Mutating a nanobody against a DNA polymerase III delta subunit domain

The target is a Lachnospiraceae DNA polymerase III delta subunit C-terminal domain-containing protein, or possibly one domain of it: MNRISSYKLEISDYLDIMVVWFRDVLLYKATRDVDVVVFKEELDSIREQARKSSYEGIQLIITSFDRAKERLKANVNFELVMELLFLTIQEN

The starting binder is a 122-residue nanobody: QVQLVESGGGSVQAGGSLRLSCAASGSISNILGMGWYRQAPGKQRELVAAIYVFGVLKYADFVKGRFTISRDNAKNTVYLQMNSLKPEDTAVYYCKAIPINEGNGNYLDDYWGQGTQVTVSS

In silico complex, binder last:
Amino acid sequence: MNRISSYKLEISDYLDIMVVWFRDVLLYKATRDVDVVVFKEELDSIREQARKSSYEGIQLIITSFDRAKERLKANVNFELVMELLFLTIQEN
Amino acid sequence: QVQLVESGGGSVQAGGSLRLSCAASGSISNILGMGWYRQAPGKQRELVAAIYVFGVLKYADFVKGRFTISRDNAKNTVYLQMNSLKPEDTAVYYCKAIPINEGNGNYLDDYWGQGTQVTVSS
């Protein structure tokens, strides 16, 4: 049983990874400095997102990941939580 | 608009220490990053150290552990503790801030302090 679980990431781990990616977008937008970016191999995508999104939009996206994690802990329907999060990302 | 006030500069002998402070004030509610740049006569302005949101720090290579940047979020103030100072650290030190919601962050030059002189004699 532990063999399978040692290779599995929880949904909260995936959300945390995505938060780091959007933190990179915010920091790159502010600094234009690759040295402050964690996902250096994703720089082209990070740069494009930084061009498309406002500072306020990126901050809202990041806040929405925290809200999504709280809702999942509170047993809110998974598909609903993810749809609301995805909509926030699309609109910002 | 944002105002930046540097303090703590001065003259010291090589090996000495100084602590620079930079207070941000104005109509801002949050700052994405704050940091220190320096400019020696005849040289380009260069990054010394910066602290950004999410606890991200950056130091120039020439710092080599001699300087420490820290931030008091309640006061929107950053500090640069400068130890083991060398004559080549002689420069005007400028504070820089990147405030949220103040338009396009690509023009960060508008949020510089007046500079404080640091002079390190051998």

The site is mostly helical. Target residues Leu26, Leu27, Ala30, Val36, Tyr55 and Ile62 offer nonpolar surface, while Asp33 and Asp35 carry negative charge. All three of the nanobody's binding loops, CDR1 to CDR3, start out touching the target. Numbering runs sequentially along each chain and follows no antibody scheme.

Structures and binding effects here are computed, not measured, and may be mistaken. Each trial mutates the best design so far, called the baseline.

1. F54W enlarges a CDR2 ring lying against target Arg23, Leu26 and Leu27, while L108A trims a CDR3 side chain resting on target Ala30. Given both mutations, the variant is expected to surpass the starting design, and it becomes the baseline. Trp54 also reaches target Ile62, Ala108 has no stable contact, and binder Ile100 picks up target Tyr55. The extra packing may help, but neither mutation can take sole credit.

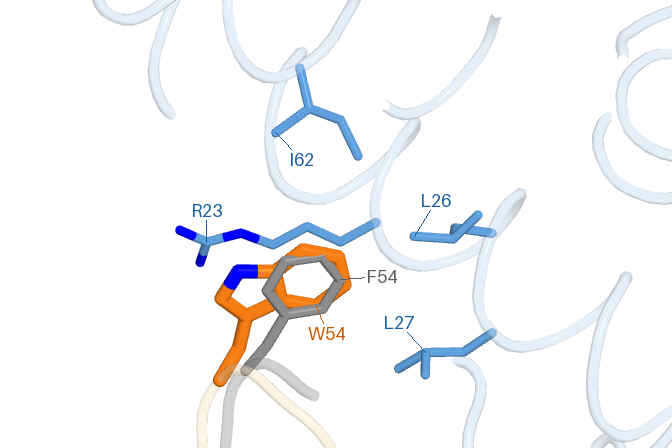
F54W, with the old side chain gray, the new one orange, and target Arg23, Leu26, Leu27 and Ile62 blue. Here and below, any dashes link polar atoms that lie close in one sampled model; some don't hold up in repeat predictions, and the text doesn't count them.

2. I100T puts a small polar residue where CDR3 meets target Tyr55 and Gln59. The mutation is predicted to undermine the interaction and is dropped. Thr100 keeps only Tyr55, and the pose shifts. A hydroxyl probably suits this spot less well than hydrocarbon does.

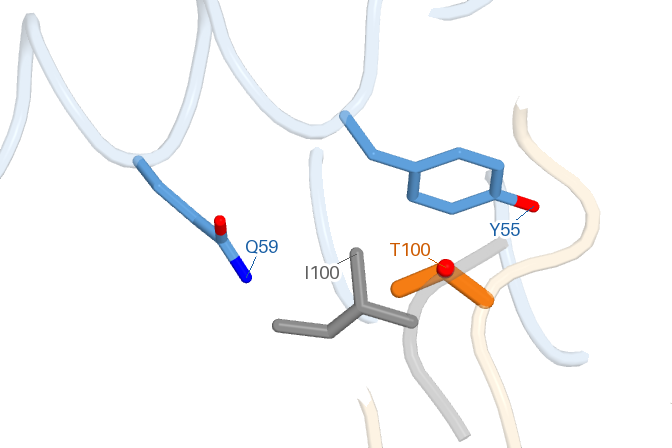
I100T beside target Tyr55 and Gln59.

3. V53T alters a CDR2 residue that grazes target Leu27, and W54F shrinks the ring covering target Arg23, Leu26, Leu27 and Ile62. The modelled variant engages the target less strongly than the baseline, which stays. Thr53 brushes Leu26 and Leu27, Phe54 loses Leu27, and binder Ile100 loses target Gln59. This trial cannot separate the two mutations.

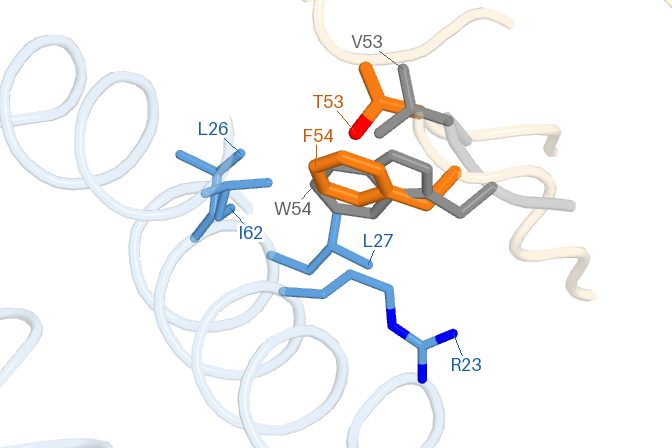
W54F and V53T with target Arg23, Leu26, Leu27 and Ile62.

4. N101Y and G103L add bulk at two CDR3 positions that only skim target Tyr55. Between variant and baseline, the predicted advantage goes to the baseline. Neither new side chain settles on the target, although binder Glu102 now meets Tyr55. The added bulk apparently finds nothing to fill.

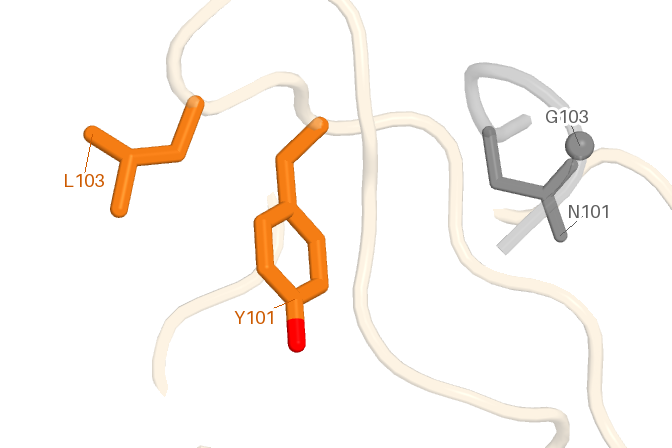
G103L and N101Y, with the old binder laid onto the new pose and no target residue near enough to draw.

5. M34I changes a CDR1 residue with no lasting target contact. If tested, it should come out level with the baseline, so Met34 stays. Isoleucine makes no lasting contact either, which probably explains the tie.

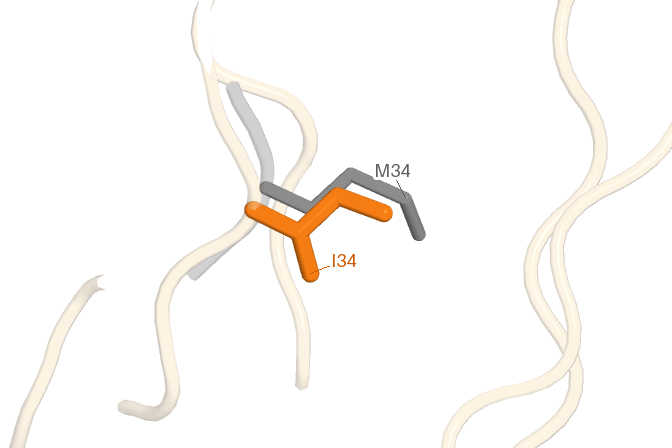
M34I, with no target residue near enough to draw.

6. W54Y puts a phenol in place of the indole lying on target Arg23, Leu26, Leu27 and Ile62. Given this swap, the variant is expected to fall short of the baseline. Tyr54 loses Leu27 and Ile62, and binder Ile100 loses target Gln59. The hydroxyl may be unwelcome in this largely greasy patch, and Trp54 stays.

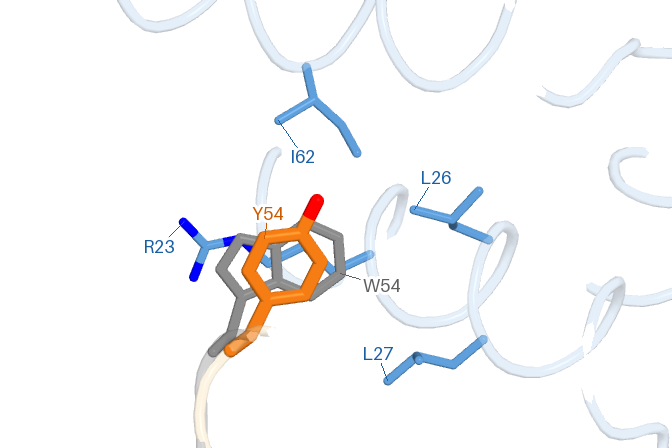
W54Y against target Arg23, Leu26, Leu27 and Ile62.

7. N101V replaces a CDR3 residue that brushes target Tyr55, and Y107A removes a ring with no stable target contact. Together they are predicted to reinforce the interaction, and both carry forward. Val101 makes no firm contact and Ala107 only grazes Tyr55, but binder Leu32 and Ala108 now rest on that tyrosine. The loops may fit around it better.

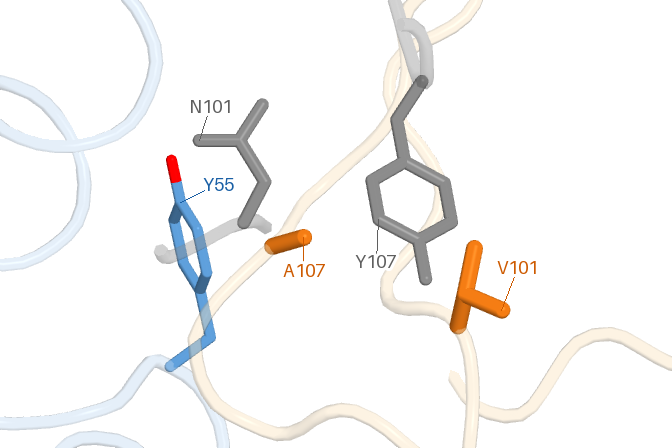
Y107A and N101V near target Tyr55, with the old binder laid onto the new pose.

8. V53D brings a charge to a position just touching target Leu27, and A108L enlarges a residue resting on target Tyr55. This variant is predicted to engage the target far less strongly than the baseline and is discarded. No reliable pose emerges. A carboxylate beside a nonpolar patch is a plausible cause, though two things change at once.

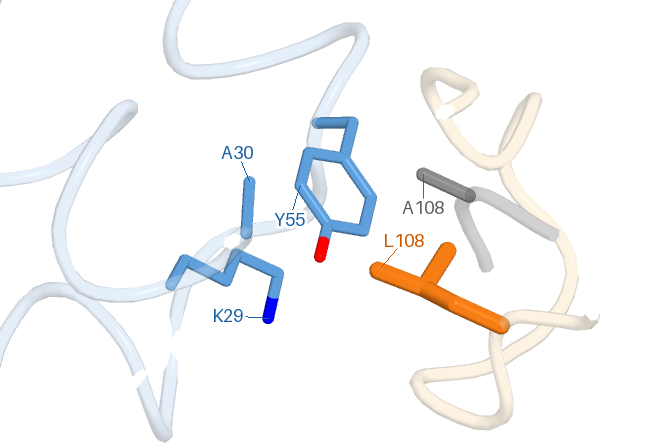
A108L near target Lys29, Ala30 and Tyr55, with the variant laid onto the earlier design's pose.

9. Y52W widens the CDR2 ring seated on target Leu27, Thr31 and Val36, while A107I enlarges a residue skimming target Tyr55. The computed advantage lies with the baseline, by a wide margin. The variant cannot be placed with confidence. Either larger side chain could be crowding the interface.

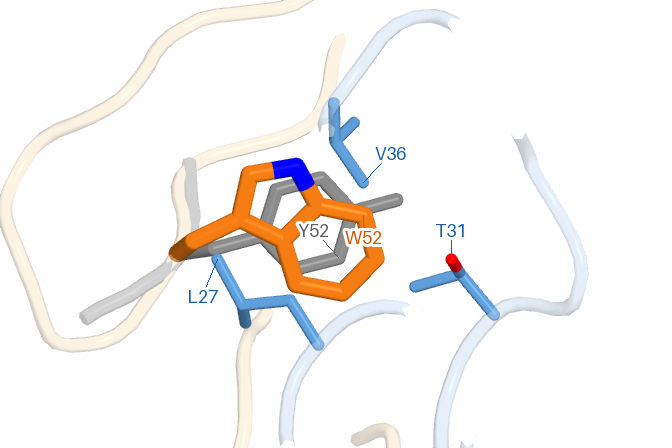
Y52W near target Leu27, Thr31 and Val36, with the variant laid onto the earlier design's pose.

10. P99L replaces a CDR3 proline that has no steady hold on the target. If tested, it should come out ahead of the baseline, and it is kept. Leu99 has no steady hold either, but binder Asn106 gains a hydrogen bond to target Lys29. Binder Leu32 and Lys58 lose their packing against target Leu26 and Asp33, respectively. Removing proline's backbone constraint may let CDR3 settle more favorably.

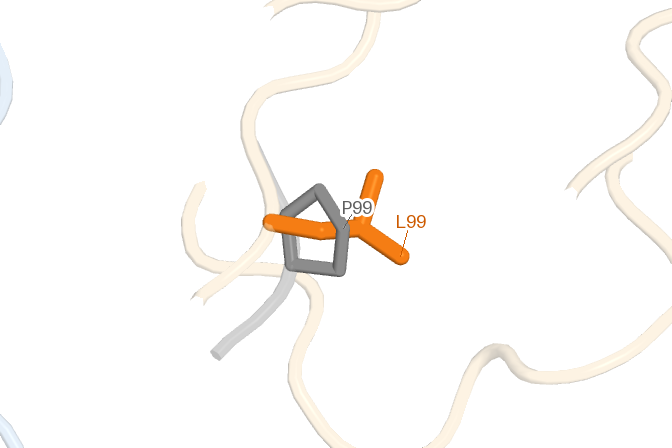
P99L, with no target residue near enough to draw.

11. I98V shortens a CDR3 residue in glancing contact with target Ala30. With this mutation, binding is expected to fall short of the baseline, so Ile98 stays. Valine makes the same faint contact, which leaves the loss unexplained.

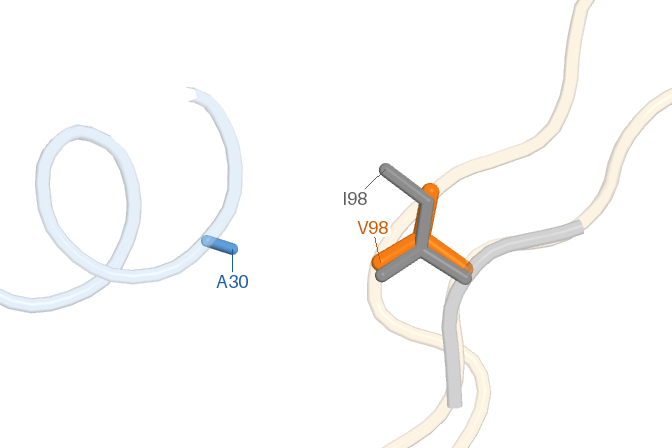
I98V beside target Ala30.

12. W54F, now on its own, reduces the ring on target Arg23, Leu26, Leu27 and Ile62. The modelled interaction is essentially undisturbed, and the baseline keeps Trp54. Phe54 reaches all four residues, and binder Leu32 gains target Ala30. Phenylalanine seems sufficient here, which casts suspicion on V53T in trial 3, although CDR3 has since changed.

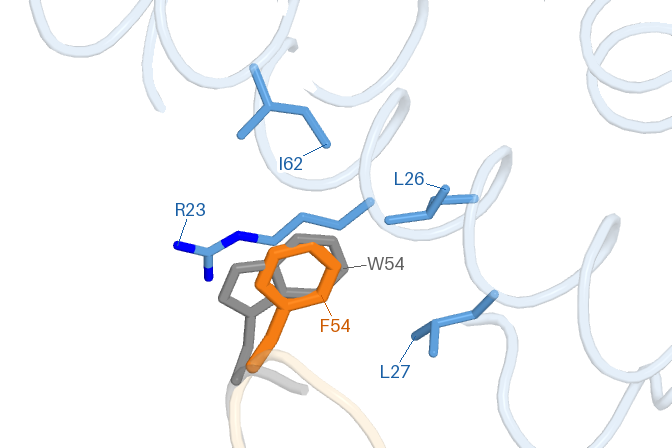
W54F against target Arg23, Leu26, Leu27 and Ile62.

13. L32Q in CDR1 and I100W in CDR3 replace two residues leaning on target Tyr55. The variant is predicted to engage the target less strongly than the baseline and is set aside. Gln32 moves to target Leu26 and Ala30, while Trp100 covers target Tyr55 and Glu56. Binder Lys58 gains packing, but Asn106 loses its hydrogen bond to target Lys29, a loss that may outweigh the new contacts.

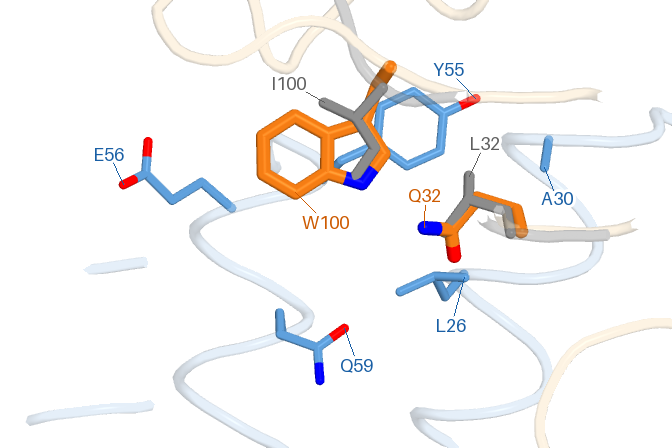
L32Q and I100W with target Leu26, Ala30, Tyr55, Glu56 and Gln59.

14. Y52I and V56P change two CDR2 residues that share target Leu27 and Val36, with Tyr52 also touching target Thr31. The predicted comparison heavily favors the baseline. There is no trustworthy pose to inspect, but losing the ring or forcing proline into the backbone could disrupt CDR2's fit.

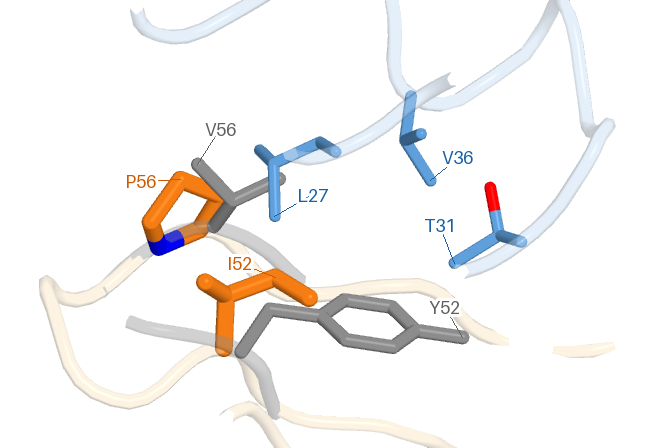
Y52I and V56P near target Leu27, Thr31 and Val36, with the variant laid onto the earlier design's pose.

15. K58H replaces the CDR2 lysine that forms salt bridges with target Asp33 and Asp35. If tested, it should come out far behind the baseline, so Lys58 stays. His58 touches target Asp35 and Val36 but makes neither bridge, and binder Val56 loses Val36. Histidine is shorter and mostly uncharged at neutral pH, so it probably cannot satisfy the acidic pair.

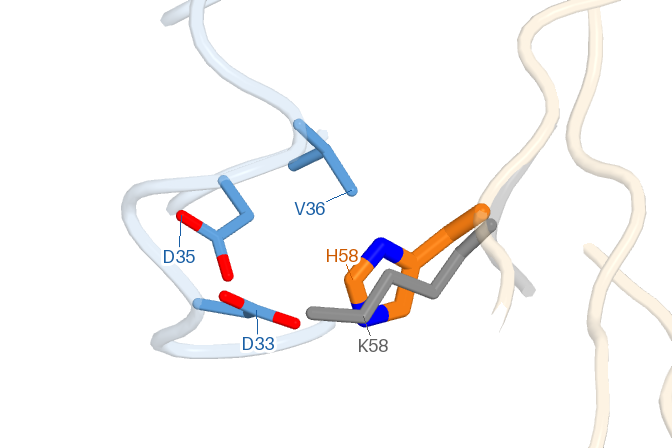
K58H with target Asp33, Asp35 and Val36.

16. W54I removes the ring spanning target Arg23, Leu26, Leu27 and Ile62, and A107S adds a hydroxyl to a residue grazing target Tyr55. Given the pair, the variant is expected to fall far short of the baseline, and neither is kept. Its pose is uncertain. Loss of the broad aromatic face is the likelier cause, though it is not isolated.

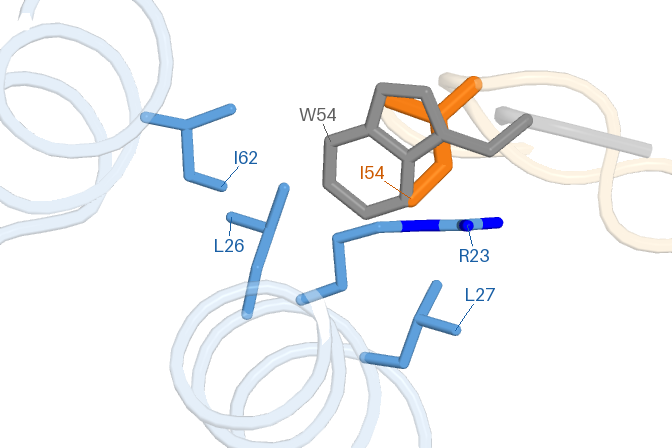
W54I with target Arg23, Leu26, Leu27 and Ile62.

17. A108L restores the original leucine where alanine rests on target Tyr55. The mutation is predicted to reinforce the interaction and joins the baseline. Leu108 spans target Ala30 and Tyr55, and binder Ile100 regains target Gln59. The longer side chain probably fills space that alanine leaves open. This points to V53D as the problem in trial 8, albeit on an earlier baseline.

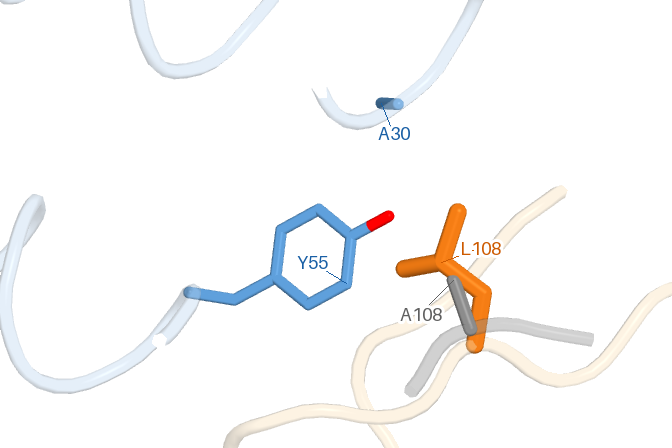
A108L with target Ala30 and Tyr55.

18. I100V takes one carbon from the side chain touching target Tyr55 and Gln59. The modelled variant engages the target about as strongly as the baseline, which keeps Ile100. Valine retains only Tyr55, as the similarly sized threonine does in trial 2, suggesting that nonpolar character matters more than reaching Gln59.

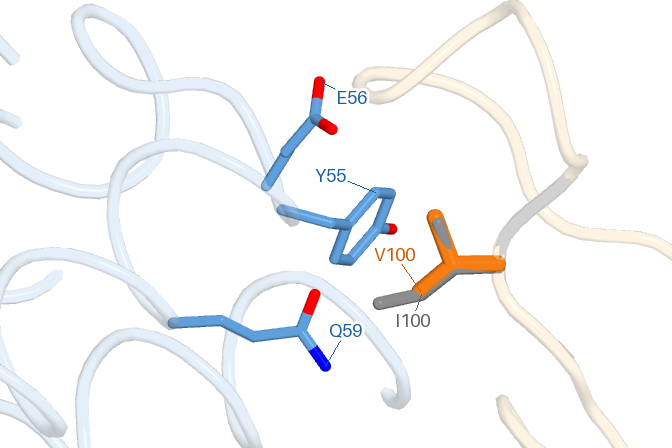
I100V with target Tyr55, Glu56 and Gln59.

19. G105K adds a long side chain to a CDR3 glycine whose backbone hydrogen-bonds to the backbones of target Tyr55 and Glu56. Head to head, the predicted advantage goes to the baseline. Lys105 lies against target Ser54 and Glu56 but keeps only the bond to Tyr55. Glycine's flexibility may be what permits both bonds.

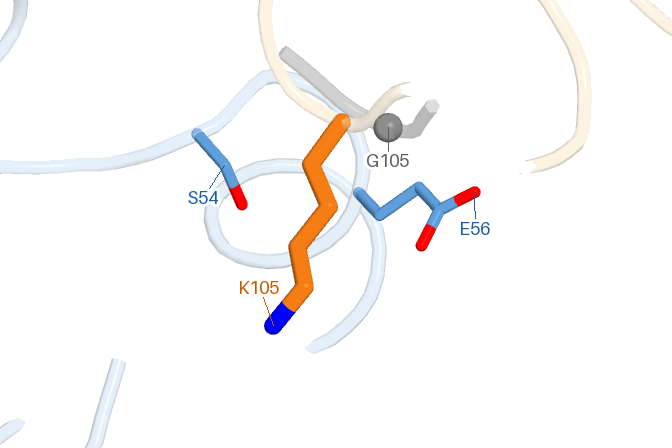
G105K beside target Ser54 and Glu56.

The best design comes from trial 17. It carries F54W, P99L, N101V and Y107A, has a confidently modelled interface, and is predicted to bind far better than the start.

Its sequence is: QVQLVESGGGSVQAGGSLRLSCAASGSISNILGMGWYRQAPGKQRELVAAIYVWGVLKYADFVKGRFTISRDNAKNTVYLQMNSLKPEDTAVYYCKAILIVEGNGNALDDYWGQGTQVTVSS

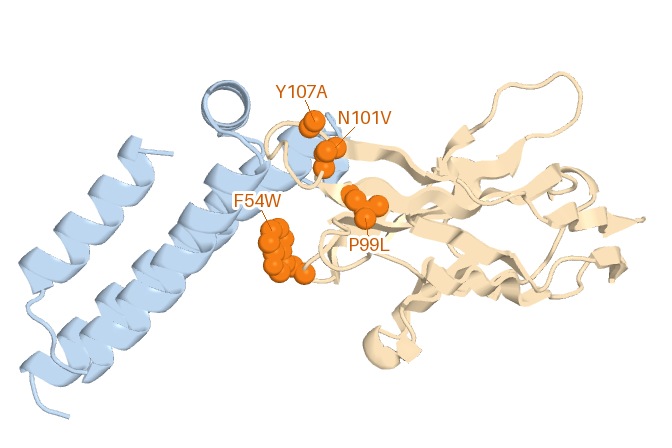
The final complex, with the target pale blue, the binder pale orange and the side chains that differ from the start as orange spheres.

For this target, the predictions favor a CDR2 that combines nonpolar packing with a positive charge. Binder Tyr52 and Val56 cover target Leu27 and Val36, tryptophan or phenylalanine at 54 covers the patch around target Leu26 and Ile62, and Lys58 bridges target Asp33 and Asp35.

In CDR3, they favor isoleucine or valine at 100 and leucine at 108 against target Tyr55, glycine at 105 for backbone hydrogen bonds, and Asn106 within reach of target Lys29. Binder Ile98, Leu99 and the Val101 and Ala107 pair are also preferred despite little direct contact, perhaps because they shape the loop.

The predictions argue against tyrosine at 54, histidine at 58, threonine at 100 and lysine at 105. Polar residues at 53, replacements for Tyr52, proline at 56 and isoleucine at 54 also look risky, though each appears only alongside another mutation.